Supplementary note: sequential residue replacements in a nanobody directed at an acyl-CoA thioesterase from Moraxella atlantae

The target was the Tol-pal system-associated acyl-CoA thioesterase of Moraxella atlantae, possibly only one domain of it; enzymes of this class cleave the thioester bond between an acyl group and coenzyme A. The binder was a nanobody of 113 residues. Structures and binding effects alike were computed from modelled interfaces, and nothing was measured. Residues are numbered sequentially along each chain, not by an antibody scheme.

Target sequence: MFCQHYRVYLEDTDAGGIVYHANHLKFFERVRRDWLRESGLAGYFYADHSAAHATSEHLAHTQFVVQHAEVRYHAPLLLDSLLTVTVQSCIAKAASLSLMQAIFVEQMCLCDAQITLVCVQKHPQTGRLRPTRLPTDFLALLS

Starting binder sequence: EVQLVESGGGVVQPGGSLRLSCVASRIILKNSVMAWYRQTPGNQRDWLATIFSFGSTDYADSVKGRFTVSRDNAKNTVYLQMNSLRPEDTALYYCRDQLKGYWGQGTLVTVSS

In the starting model, the nanobody lay against a patch of target strands (E70 to R72, Q88, M100 to F104, M108, C109 and D112 to Q114) and the loop residues H74 and Q107. The second binding loop (CDR2) supplied most of the contact. Binder F52 sat against Q88, A102, F104, C109 and D112, while binder F54 covered E70, V71, R72, D112, A113 and Q114. Between them, binder S53 hydrogen-bonded to D112 through its side chain and to R72 and D112 through its backbone, and S56 rested on M100. From CDR1, N31 packed against R72 and hydrogen-bonded to it, and V33 touched H74 and C109. From CDR3, L99 leaned on H74. Each candidate below was built on the current lead, which at the outset was this design.

The first candidate carried L29V/S53T. L29, in CDR1, had no steady contact with the target, whereas S53 held R72 and D112 as described. Affinity class for L29V/S53T: predicted to be badly compromised. The model gave no reliable placement of the binder, so the new contacts were unknown and the loss could not be assigned to either replacement. The lead was retained.

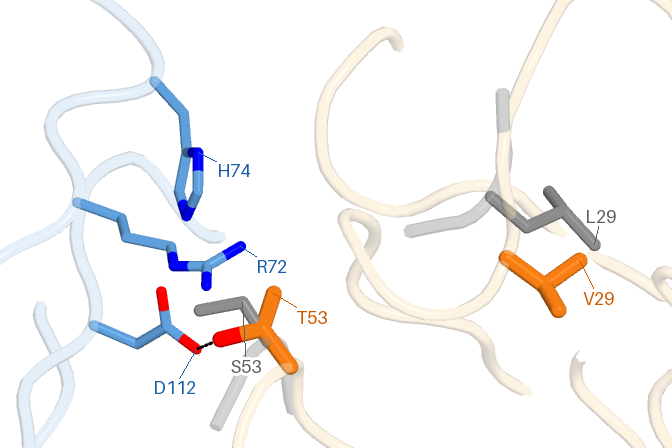
Close-up of L29V/S53T, with the old side chains in gray, the new ones in orange and target residues R72, H74 and D112 in blue. In every panel, a dashed line is a polar contact in that particular model; the text goes by what most predictions agree on, which may be fewer bonds.

The next candidate combined N31S/S56N, altering the CDR1 residue that bonded to target R72 and the CDR2 residue that rested on M100. The pair was predicted to leave binding to the target essentially unchanged, and the lead stayed in place. S31 only grazed R72 and H74, while N56 kept its contact with M100. F52 and F54 also lost their contacts with D112 and V71, respectively. The contacts do not explain why these losses carried no predicted cost.

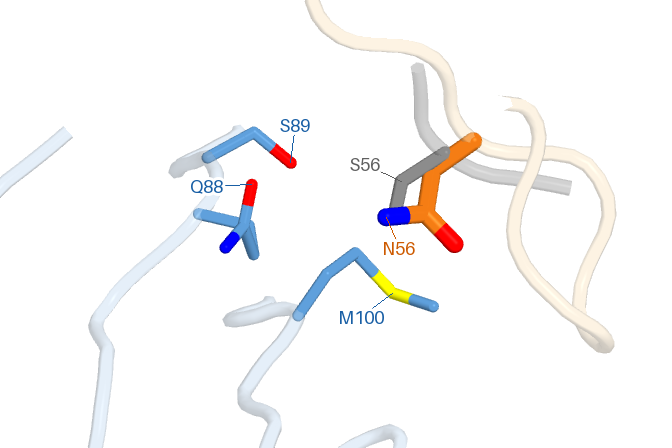
Close-up of S56N with target residues Q88, S89 and M100.

V33H/S53N followed. V33 was a small nonpolar residue against target H74 and C109, and S53 was the hydrogen-bonding serine facing R72 and D112. In terms of binding, V33H/S53N was predicted to be a large step backward from the current lead, and it was dropped. No dependable pose emerged. Histidine is larger and more polar than valine, which may have suited the space beside H74 and C109 poorly, but S53N could equally have contributed.

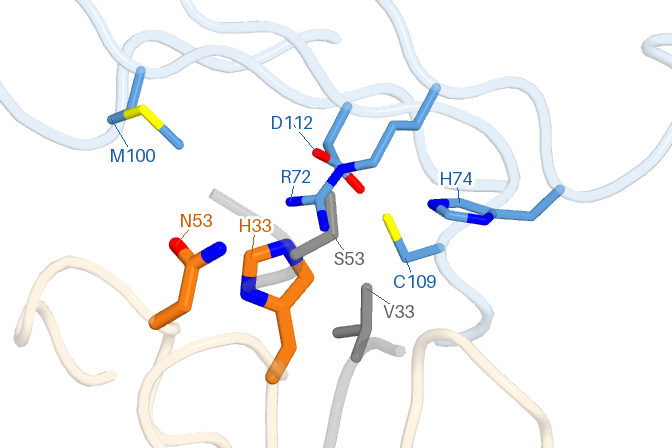
Close-up of V33H/S53N with target residues R72, H74, M100, C109 and D112.

V33W/L99Q changed two residues that both touched target H74, one from CDR1 and one from CDR3. With V33W/L99Q in place, binding to the target was predicted to be much weaker than for the current lead, which therefore stood. Again the binder could not be placed with confidence. Tryptophan is far bulkier than valine and may not have fitted, although the effect of L99Q was not separated from it.

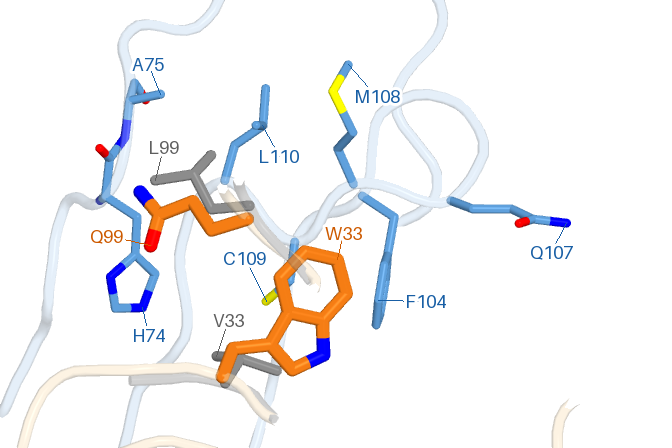
Close-up of V33W/L99Q laid onto the earlier design's pose, with target residues H74, A75, F104, Q107, M108, C109 and L110.

N31D/D58T placed a negative charge at position 31 and removed one at position 58. N31 had been packed against and hydrogen-bonded to target R72; D58, in CDR2, had made only slight contact with M1 and Q88. Following N31D/D58T, binding to the target was predicted to be enhanced, and this candidate became the current lead. D31 formed a salt bridge with R72, T58 packed against Q88, and S53 gained a hydrogen bond to H74, while F54 gave up D112. Opposite charges at D31 and R72 offer a plausible reason, but the share owed to D58T was not resolved.

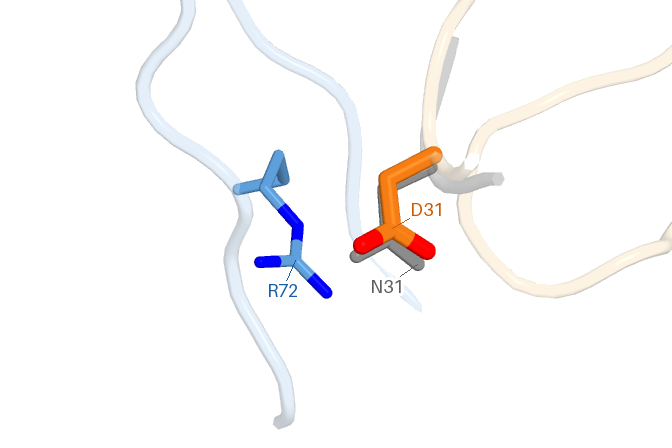
Close-up of N31D with target residue R72.

The next candidate, F52Y/S53R/L99F, altered three contact residues. In the new lead, F52 packed against Q88, M100 and D112; S53 packed against R72 and hydrogen-bonded to H74 and D112; and L99 still touched H74. Flagging F52Y/S53R/L99F — probably much looser than the current lead, by prediction. It was not carried forward, and its pose was too uncertain to read contacts from. One possible factor was S53R, which would bring a large positive side chain close to the positive R72, but the three replacements were not tested apart.

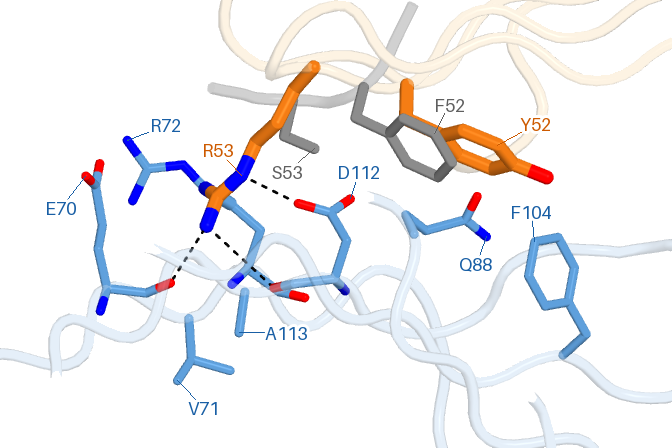
Close-up of F52Y/S53R with target residues E70, V71, R72, Q88, F104, D112 and A113.

S53T/F54S kept a hydroxyl group at position 53 but removed the aromatic ring at position 54, which had covered target residues E70, V71, R72, A113 and Q114. Affinity class for S53T/F54S: predicted to be severely compromised. The lead was unchanged, and no trustworthy pose was available. Serine is much smaller than phenylalanine and could not have filled the same area, which may account for the loss, though S53T was also present.

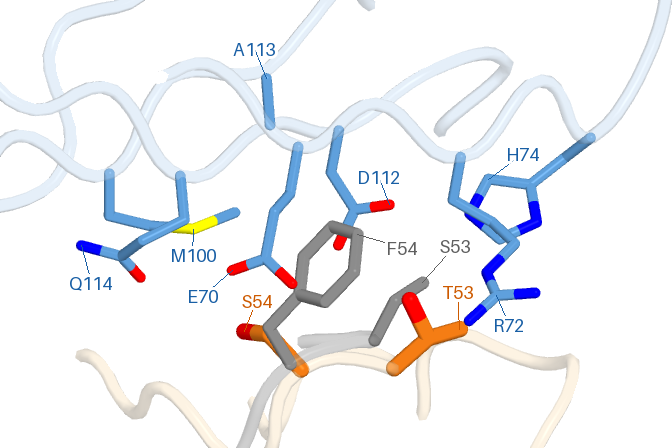
Close-up of S53T/F54S laid onto the earlier design's pose, with target residues E70, R72, H74, M100, D112, A113 and Q114.

L99S was a single replacement in CDR3, exchanging the leucine that leaned on target H74 for a small polar residue. It was predicted to strengthen binding to the target and was adopted as the current lead. S99 stayed against H74 and its side chain hydrogen-bonded to the backbone of C109, a bond that leucine's side chain cannot make and a likely source of the gain. Elsewhere, F52 regained C109, the Q98 side chain bonded to the backbone of Q107, and S56 exchanged a hydrogen bond to Q114 for one to S89.

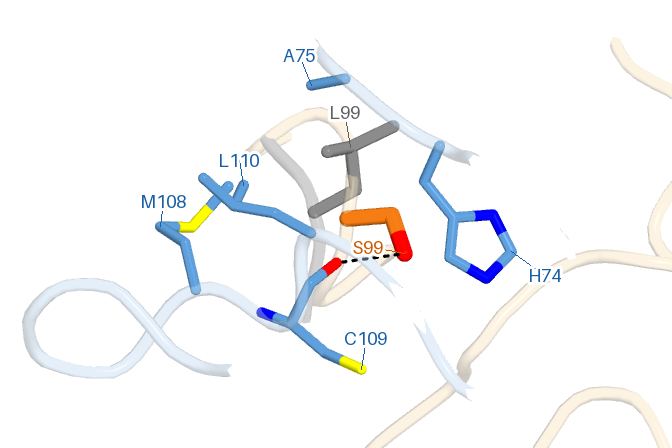
Close-up of L99S with target residues H74, A75, M108, C109 and L110.

S53T/S56G came next. S53 held target residues R72, H74 and D112, and S56 packed against M100 and hydrogen-bonded to S89. In terms of binding, S53T/S56G was predicted to be neither a gain nor a loss relative to the current lead, which was kept. T53 reproduced every contact of S53, consistent with the hydroxyl group that the two residues share. G56 barely reached M100 and lost the bond to S89, and F52 moved off C109, while the backbone of D31 gained a hydrogen bond to H74.

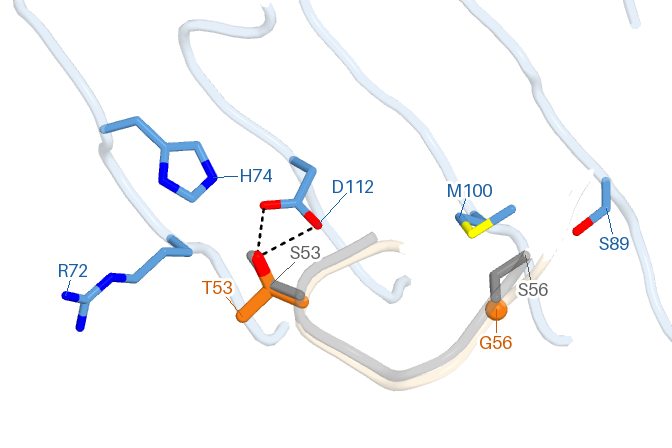
Close-up of S53T/S56G with target residues R72, H74, S89, M100 and D112.

F52Y/S53I/F54Y altered the centre of CDR2. F52 then covered Q88, M100, A102, F104, C109 and D112; S53 bonded to H74 and D112; and F54 spanned E70 to R72 and D112 to Q114. With F52Y/S53I/F54Y in place, binding to the target was predicted to be far weaker than for the current lead, and the candidate was set aside. The binder was modelled at a different site, with Y52 near M1, F2, W35 and E38, I53 at E38 and S39, and Y54 at R37 and E38. Isoleucine cannot make the side-chain hydrogen bonds of S53, and each tyrosine adds a polar group to a ring; any of these changes may have disfavoured the original site.

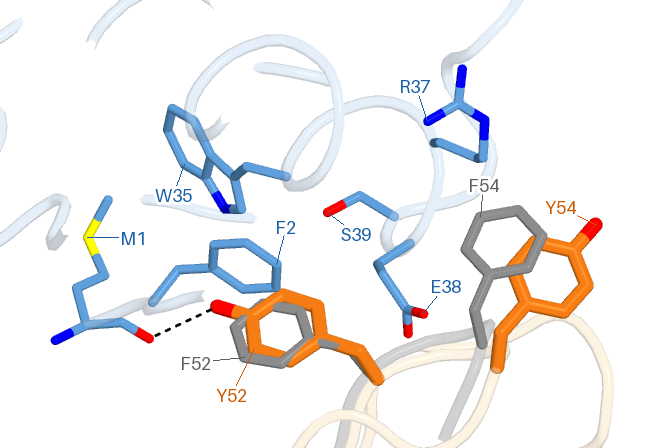
Close-up of F52Y/F54Y, with the old binder laid onto the new pose and target residues M1, F2, W35, R37, E38 and S39.

D31Q/K100Q removed two charges. D31 formed the salt bridge to target R72, and the side chain of K100, in CDR3, hydrogen-bonded to the backbone of H74. Following D31Q/K100Q, binding to the target was predicted to be unaltered, and the lead was not replaced. Q31 only brushed R72 and H74, whereas Q100 preserved the bond to H74, as a polar side chain can. F54 also gained contact with M100. The salt bridge therefore did not appear indispensable, at least in this combination.

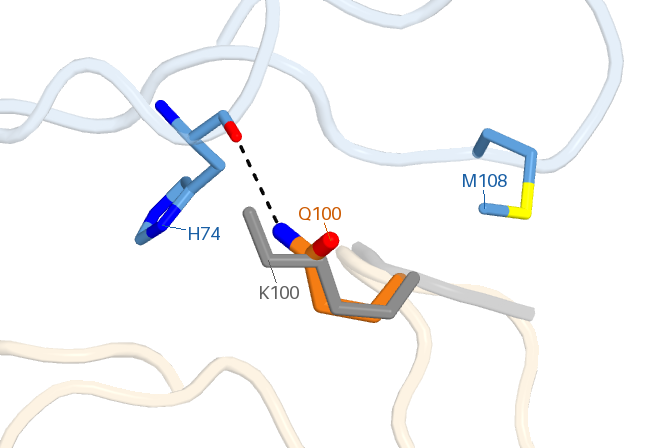
Close-up of K100Q with target residues H74 and M108.

S53T was then examined alone, at the serine that packed against R72 and bonded to H74 and D112. Flagging S53T — probably indistinguishable from the current lead, by prediction, and so not adopted. T53 kept all of those contacts, including the backbone hydrogen bond to D112. Its extra methyl group appeared to be tolerated. This made S53T a less likely cause of the earlier failures of L29V/S53T and S53T/F54S, although those were built on different leads.

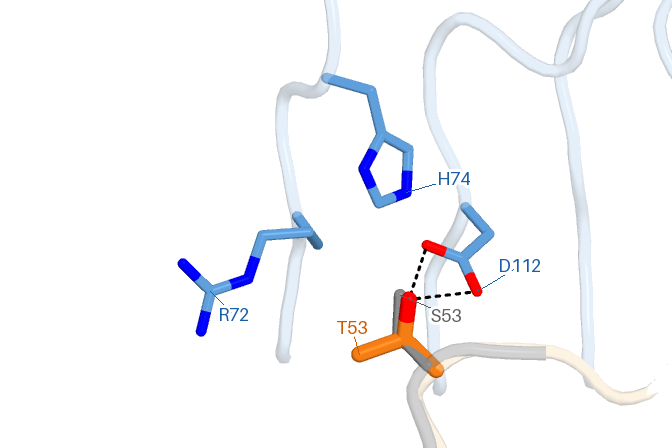
Close-up of S53T with target residues R72, H74 and D112.

S56G/Q98D/K100R changed one CDR2 and two CDR3 residues. S56 touched M100 and bonded to S89; Q98 bonded to the Q107 backbone through its side chain and paired with C109 through its backbone; K100 bonded to the backbone of H74. Affinity class for S56G/Q98D/K100R: predicted to be improved, making this the current lead. D98 retained only the backbone pairing with C109, G56 barely met M100, and R100 just reached M108. F52 lost C109, but the side chain of R96 gained a hydrogen bond to the backbone of Q107. That bond may have offset the one lost from Q98; otherwise the contacts do not account for the gain, and no single replacement can be credited.

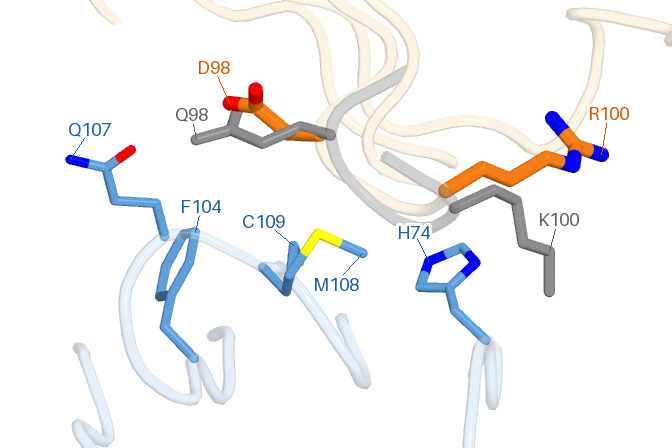
Close-up of Q98D/K100R with target residues H74, F104, Q107, M108 and C109.

R96P tested the CDR3 arginine whose side chain had just acquired the hydrogen bond to the backbone of Q107. R96P was predicted to weaken binding to the target greatly, and the lead was retained. P96 had no steady contact with the target. Proline's side chain cannot form hydrogen bonds, so loss of the link to Q107 was a likely contributor.

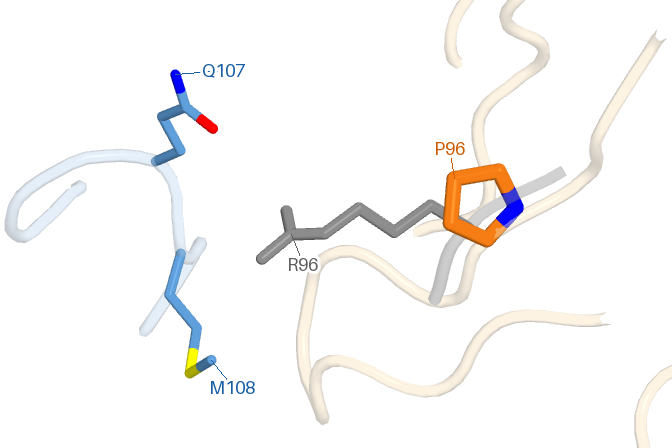
Close-up of R96P with target residues Q107 and M108.

D31S/R96P/G101Y combined that proline with two further changes: loss of the charged partner of R72, and a large aromatic residue at position 101, where glycine had only grazed M108. In terms of binding, D31S/R96P/G101Y was predicted to be a major step backward from the current lead, which remained in force. S31 still packed against R72 but without the salt bridge, P96 again lacked steady contact, and Y101 packed against M108. R96P alone had been predicted to do similar harm, so it was the likeliest cause; the other two effects stayed unresolved.

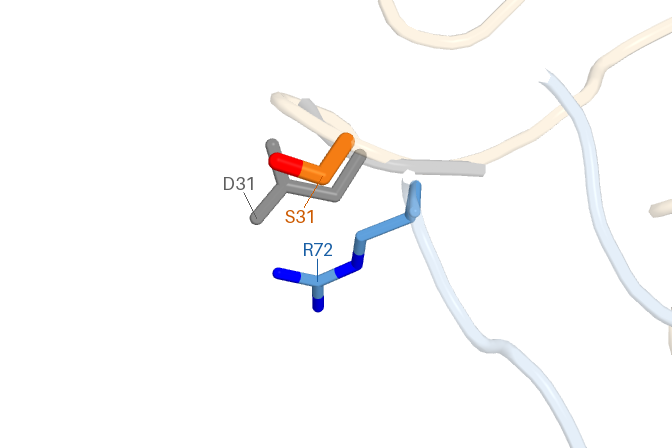
Close-up of D31S with target residue R72.

D31Y/S53G/T58S affected the salt bridge to R72, the serine bonded to H74 and D112, and the threonine packed against Q88. With D31Y/S53G/T58S in place, binding to the target was predicted to be much weaker than for the current lead, so the latter was kept. Y31 packed against R72 without a salt bridge, S58 hydrogen-bonded to Q88, and G53 kept only its backbone bond to D112. Glycine has no side chain with which to replace serine's contacts, a plausible reason for the loss, but Y31 could not be excluded.

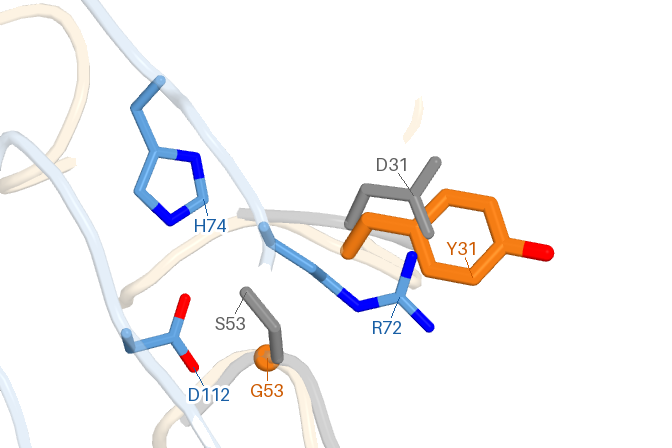
Close-up of D31Y/S53G with target residues R72, H74 and D112.

F52W enlarged the aromatic residue that packed against target Q88, M100, A102 and D112. Following F52W, binding to the target was predicted to be unaltered, and the lead was kept. W52 held all four contacts and added F104, in keeping with its larger nonpolar surface, yet this brought no predicted gain.

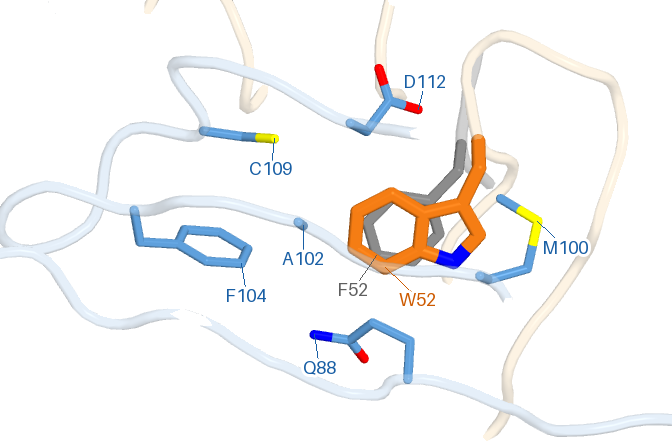
Close-up of F52W with target residues Q88, M100, A102, F104, C109 and D112.

The best design overall was therefore the one established by S56G/Q98D/K100R. It differed from the starting binder by N31D, S56G, D58T, Q98D, L99S and K100R, and was predicted to bind far more strongly than the start.

Final binder sequence: EVQLVESGGGVVQPGGSLRLSCVASRIILKDSVMAWYRQTPGNQRDWLATIFSFGGTTYADSVKGRFTVSRDNAKNTVYLQMNSLRPEDTALYYCRDDSRGYWGQGTLVTVSS

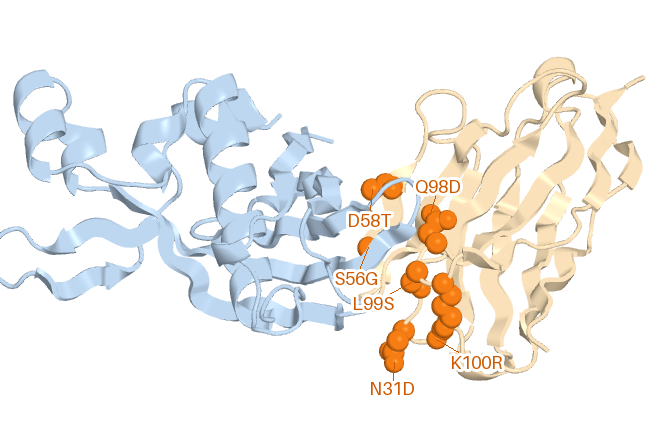
The whole final complex, with the target in pale blue, the binder in pale orange and the side chains that differ from the start shown as orange spheres.

Taken together, the predictions favored a binder that presents a compact CDR2 centre to the target strands. Position 52 needed a large nonpolar aromatic residue against Q88, M100, A102 and D112: phenylalanine and tryptophan were predicted to serve equally, whereas tyrosine appeared only in failed combinations. Position 54 appeared to need phenylalanine over E70 to R72, A113 and Q114, since serine and tyrosine there also accompanied large losses. Position 53 called for a small hydroxyl-bearing residue, serine or threonine, to engage R72, H74 and D112; asparagine, arginine, isoleucine and glycine are best avoided, though none was tested alone.

At the edges, the predictions favored a small nonpolar residue such as valine at position 33, with the caution that histidine and tryptophan were tried only alongside other changes. Aspartate at position 31 can pair with R72, but its charge did not appear essential. In CDR3, serine was preferred to leucine at position 99, next to H74, and R96 should be kept for its bond to the backbone of Q107, with proline avoided there. Positions 56 and 100 were more permissive: glycine or asparagine at the former, and glutamine or arginine at the latter, appeared in candidates that held or improved predicted binding. The benefits of D58T and Q98D remain provisional, because neither was isolated.